Substitutions in an antibody Fv directed against GrdX

The target was the GrdX protein from an unclassified Aminobacterium.

Target sequence: MRILSNNPRVISAFSQAESIKGSASLVLEFARKYIHVGFVLFAHPLAGNARLCRNPYRSVVLDGPQNEVCARSVLWIDDAIERLSRGQFDSDIAKQDDYSFIDYDLLLSTIRLNIT

Starting heavy (HC) and light (LC) chains, each numbered sequentially: VH: DVQLQESGPSLVKPSQTLSLTCSVTGDLVGNRIWSWIRKFPGNRLEYMGYVFDPELLDYNPSLKSRISITRDTSKNQYYLDLNSVTTEDTATYYCANNNFYYWGQGTLVTVSA VL: DIVLTQSPATLSVTPGNSVSLSCRASQSFSLSLHWYQQKSHESPRLLIKAVSTRASGIPSRFSGSGSGTDFTLSINSVETEDFGMYFCQQDYDEVVTFGGGTKLEIK

The two are predicted to dock like this:
């Protein structure tokens, strides 16, 4: 299991998580690179709600690597990158802690659904 | 278990290019983000930059485009090239992963005429 | 760039006593502050991540705290193996920076 994140809550909770310094879009660009070397997405990066596109924090969970590139993961990551490019992140400092928690909670849900 | 080891010259003349190699074991170099850090005399640490691949990398602005970090997946190595060195580049150079959990042993490079 | 100012520069302590090391940031942030130990002739070793989370294998006598611009590494009952350099590091903005370090030495 590999975790890519710009979210300090996630980096604190998962010692092996890789910290990406930058926007949520940069996290997805790194995830895309990992997919093309054989990593596989646990879930669509924007699963659950289109309003998540405004969250400045993003965490991605990957499995593998495997020998072949996962076509579904390529489709999911490309869709997610394109959807994030259409909007703007909410830069309100007062909401950063709530956004950080929301991203973290969704990450935990994704892990639980895929590790049973 | 990831292990990192720096190699390269211990003495470089001013105006030359400092070239270092980091050999990676326990993971594929293409499967992780890798960094270089240096420690100056007087114990000041400086982050130099990271590489994932030629299209996804970043450098500390203080190094003013004289730095290049590259990788070779067939040798499982990544590299530091620092151009036009001066005595101010004398430091111990470390390779590390991008969250600084794994570190090499460090290699002292002295820049001197 | 975010400047991290560590104080004191040198801290002399008798083994068994407790100490606190300070790291002050030029900008306010949370959770993006980490602590490293470096002993003579060794590479840096991660001690504390995200202000207060001990890295794997780090003894419980090490603890971290702080928020905003002021961060503290505490060592309860210093042991002889703890002497060396301590650095704070931030990864809040795009340019990673380290503090100037605190040397912990035997009194």

All structures were modelled, and every effect came from comparing predicted interfaces, with nothing measured.

In round 1, predicted affinity for the HC Y50K variant fell sharply. The original CDR-H2 tyrosine packed against F30 on a target helix, whereas the variant could not be placed reliably on the target. A flexible, charged lysine was probably a poor partner for that aromatic surface.

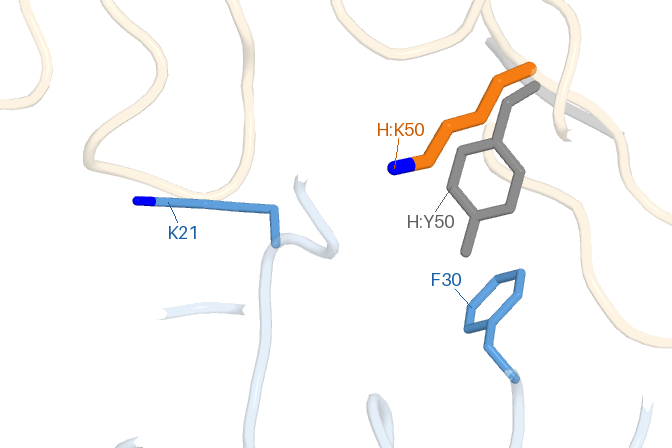
HC Y50K near target K21 and F30, with the old side chain gray, the new one orange and target residues blue. In every panel, a dashed line is a polar contact in that particular model; only those that persist from model to model count as bonds in the text.

Engineered into CDR-H1 in round 2, HC N31H tightened predicted binding. Histidine kept the backbone hydrogen bond to target R2 and the packing on target F39, and also reached target V37 and P65. Its larger, flat ring likely covered this nonpolar patch better than asparagine had. The variant became the working design.

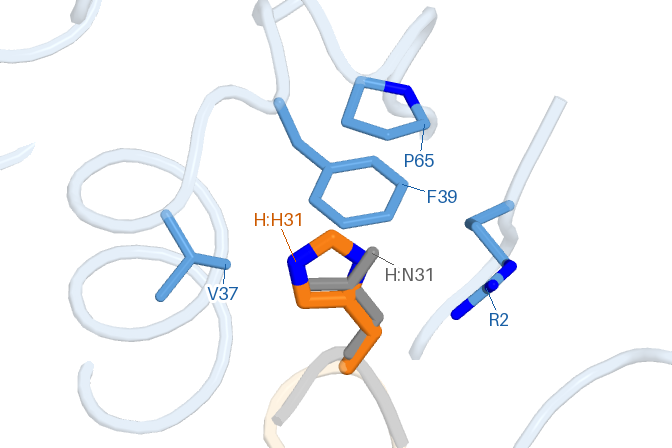
HC N31H with target R2, V37, F39 and P65.

Round 3 introduced LC Y92L in CDR-L3, which seemed not to matter for modelled binding. Neither residue touched the target consistently. Hydrogen bonds appeared elsewhere, from HC N98 and N99 to the backbone of target S19 and S15, respectively, and from HC Y102 to target Q16, but brought no net benefit. Tyrosine was retained.

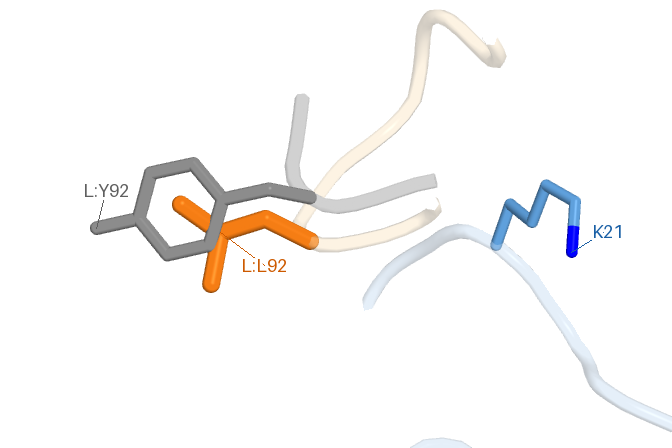
LC Y92L with target K21.

With HC Y101D in round 4, computed binding came out stronger than for the working design. This CDR-H3 tyrosine had packed on target Q16, while aspartate made no lasting contact. HC R32 and I33 now packed on target E18, and HC N98 bonded to the target S19 backbone, although LC K49 and A50 lost contacts with target I11 and S12. The gain may therefore have been indirect, through a closer fit to the target loop around E18. The substitution was carried forward.

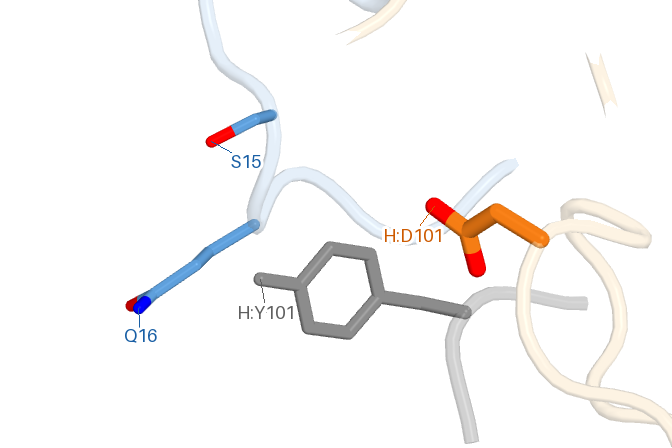
HC Y101D with target S15 and Q16.

Round 5 evaluated HC N99Y, also in CDR-H3, and this binder was predicted to bind far more weakly. Asparagine had hydrogen-bonded to the backbone of target A17 and S19; with tyrosine, no dependable complex emerged. A short amide suits exposed loop backbone, and the bulky ring probably could not reproduce that geometry. It was discarded.

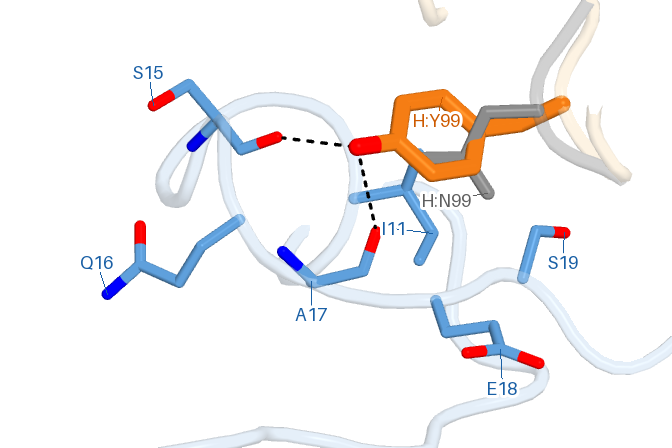
HC N99Y beside target I11 and S15 through S19.

In round 6, predicted affinity for the LC S32Y variant stayed about the same. The CDR-L1 serine only grazed target P8, whereas tyrosine packed on it and hydrogen-bonded to target Y57. However, LC Y92 lost the hydrogen bond and packing it had by then formed with target Q96. These changes may have cancelled, and serine was kept.

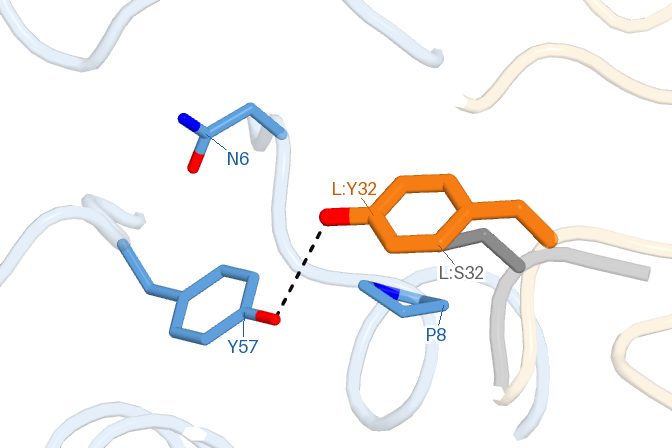
LC S32Y with target N6, P8 and Y57.

Placed in the working design in round 7, HC Y50I greatly loosened predicted binding and was dropped. Isoleucine failed to maintain contact with target F30, and LC Y92 stopped packing on target Q96. Together with the lysine result, this suggested that the position needed the reach and flat face of an aromatic ring, and that hydrophobicity alone was insufficient.

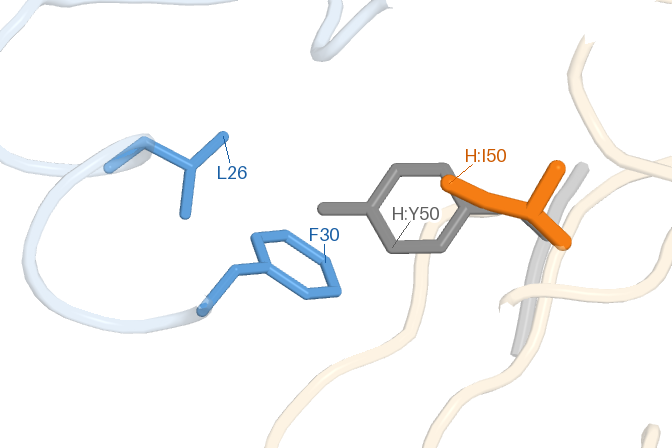
HC Y50I with target L26 and F30.

HC L56N, in round 8, seemed to hurt modelled binding severely. The CDR-H2 leucine had rested against target F30 and K33, and the variant had no well-defined binding position. A polar amide presumably could not replace its nonpolar packing on the ring and the lysine's hydrocarbon stem. Leucine stayed.

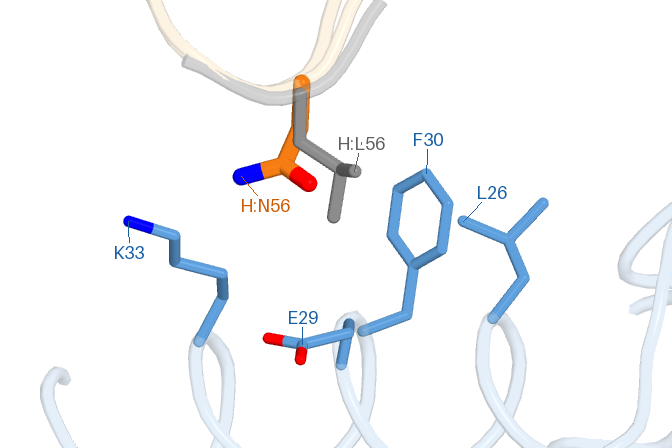
HC L56N with target L26, E29, F30 and K33.

With LC Y92L, retested in round 9 on the updated working design, expected binding was about equal. Here tyrosine both packed on and hydrogen-bonded to target Q96, which leucine only brushed, while HC N98 gained packing on target K21. The Q96 contact thus appeared dispensable, but the substitution was not adopted.

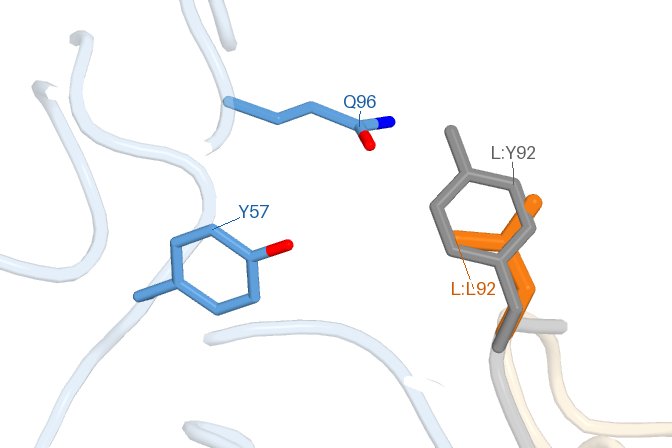
LC Y92L with target Y57 and Q96.

Round 10 evaluated LC F29Q in CDR-L1, and this binder was predicted to bind about as strongly as the working design. Phenylalanine had made only glancing contact with target Q96, and glutamine made no consistent contact, so little was apparently at stake. Phenylalanine remained.

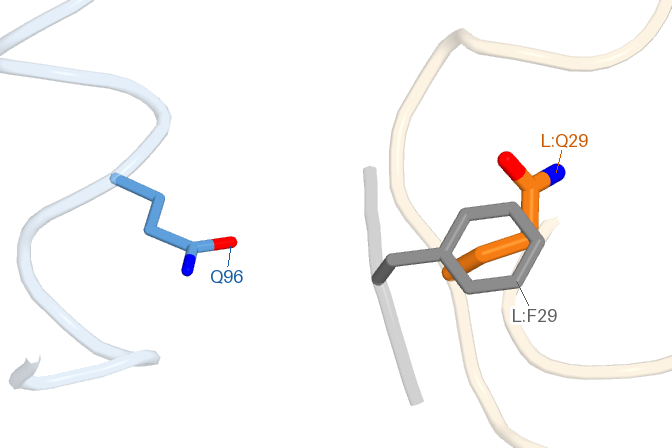
LC F29Q with target Q96.

Round 11 combined HC D58H in CDR-H2 with LC L31G in CDR-L1, and predicted affinity went up. HC position 58 had no stable target contact before or after. LC L31 had packed on target P8 and R9, whereas glycine just skimmed P8. Elsewhere, HC R32 traded packing on target E18 for a salt bridge to it and packed on target R2, while HC I33 lost a backbone hydrogen bond to E18. LC K49 regained its bond to the target I11 backbone but stopped packing on target S12. The interface may have resettled favorably, though neither substitution could be credited alone. Both entered the working design.

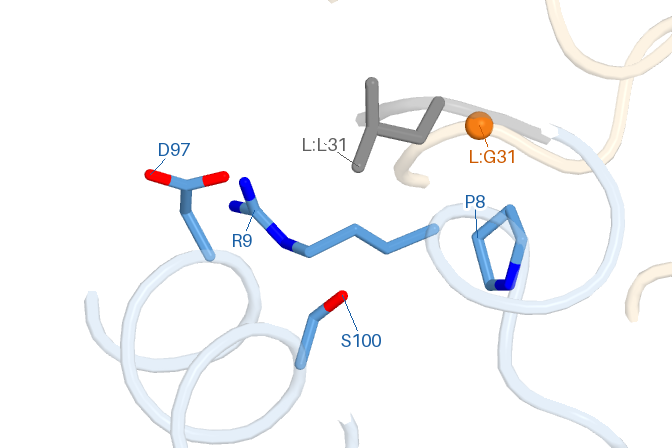
LC L31G with target P8, R9, D97 and S100.

Engineered together in round 12, HC R32E and HC N99Q loosened predicted binding drastically and were not kept. In CDR-H1, arginine had formed a salt bridge with target E18 while lying near the like-charged target R2. Glutamate reversed this, pairing with R2 but facing the negative charge of E18. Glutamine, one carbon longer than asparagine, packed on E18 but lost the hydrogen bonds to the target A17 and S19 backbone. Either change could have been responsible, although the latter agreed with round 5 in suggesting a need for a short amide.

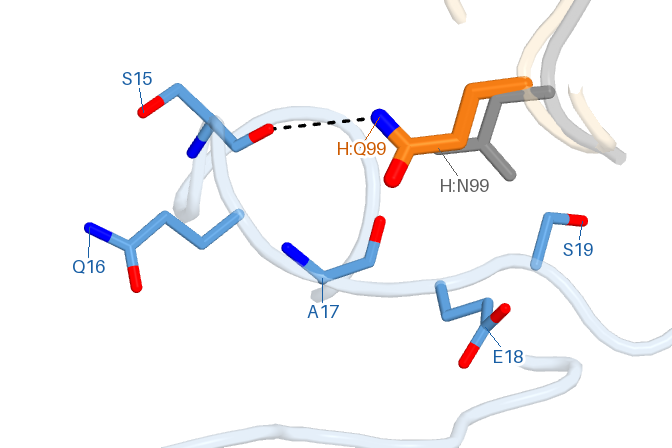
HC N99Q with target S15 through S19.

In round 13, HC D53Q with HC N98L seemed to hurt computed binding badly. D53 in CDR-H2 had packed on target K33 and formed a salt bridge with it. N98 in CDR-H3 had packed on target E18 and made backbone-mediated hydrogen bonds with target S19 and K21. The variant gave no trustworthy complex and was set aside. Losing the charge or the polar amide could each explain this, and their effects were not separated.

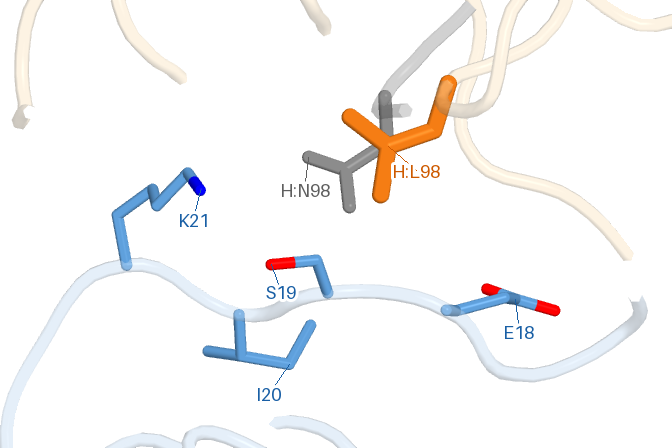
HC N98L with target E18, S19, I20 and K21.

With LC S32Y, revisited in round 14, predicted binding again came out about equal to that of the working design. Tyrosine packed on target P8, which serine had scarcely reached, and this time hydrogen-bonded to the target N6 backbone. The HC R32 salt bridge to target E18 and the LC Y92 hydrogen bond to target Q96 were lost, possibly offsetting the gain. Serine was again retained.

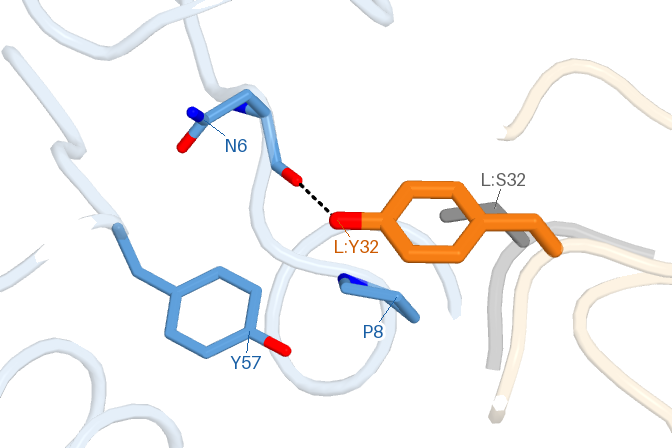
LC S32Y with target N6, P8 and Y57.

Round 15 evaluated HC F52Q in CDR-H2, and this binder was expected to bind more weakly. Like phenylalanine, glutamine packed on target F30, K33 and Y34, and it added a hydrogen bond to the F30 backbone. HC I33 gained a backbone hydrogen bond to target E18 and HC L56 reached target E29, but the HC R32 salt bridge to E18 disappeared. The new contacts apparently did not compensate for losing that bridge and a ring suited to aromatic neighbors. Phenylalanine was kept.

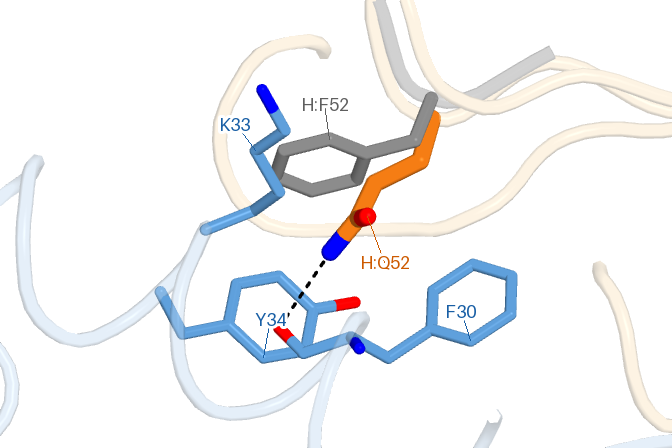
HC F52Q with target F30, K33 and Y34.

In round 16, predicted affinity for the variant carrying HC F52L and HC N98D dropped steeply, and its placement on the target was uncertain. Leucine removed the ring that had lain against target F30, K33 and Y34. Aspartate removed the side-chain hydrogen-bond donor near the target S19 backbone and put a negative charge beside target E18. Either could have been damaging, and the pair was rejected.

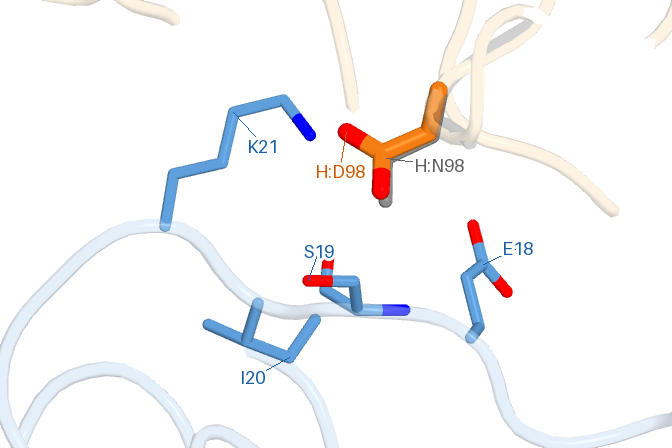
HC N98D, overlaid on the earlier design's pose, with target E18, S19, I20 and K21.

The best design overall was that of round 11, carrying HC N31H, HC D58H, HC Y101D and LC L31G. Its interface was modelled with confidence, and it was predicted to bind far better than the starting design.

Final sequences: VH: DVQLQESGPSLVKPSQTLSLTCSVTGDLVGHRIWSWIRKFPGNRLEYMGYVFDPELLHYNPSLKSRISITRDTSKNQYYLDLNSVTTEDTATYYCANNNFDYWGQGTLVTVSA VL: DIVLTQSPATLSVTPGNSVSLSCRASQSFSGSLHWYQQKSHESPRLLIKAVSTRASGIPSRFSGSGSGTDFTLSINSVETEDFGMYFCQQDYDEVVTFGGGTKLEIK

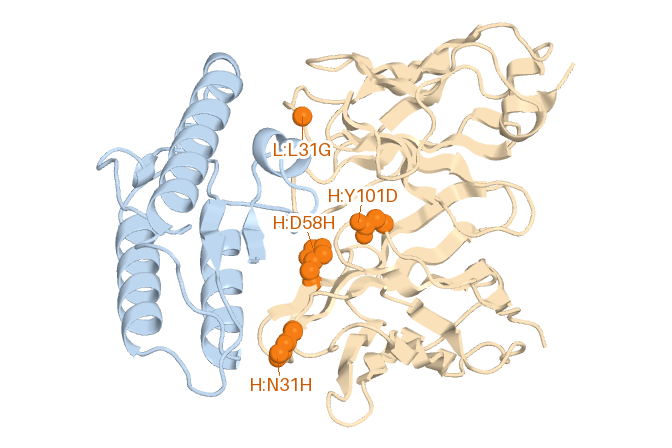
The final complex, with the target pale blue, the binder pale orange and side chains that differ from the start as orange spheres.

The predictions favored aromatic residues at HC 50 and 52 and a nonpolar leucine at HC 56 against the target helix bearing F30, K33 and Y34. Acidic HC D53 and E55 paired with target K33, and LC D91 with target K21, although none was tested alone. Histidine was preferred to asparagine at HC 31, beside target V37, F39 and P65. Along the target loop from A17 to K21, the models favored keeping asparagines at HC 98 and 99 and arginine at HC 32, though the evidence for positions 32 and 98 came from paired substitutions. Aspartate outperformed tyrosine at HC 101 without a steady contact of its own, while LC 29, 32 and 92 tolerated the changes tried. The predictions argued against stripping aromatic or nonpolar side chains from around target F30, enlarging HC 99 and, more tentatively, placing negative charge next to target E18.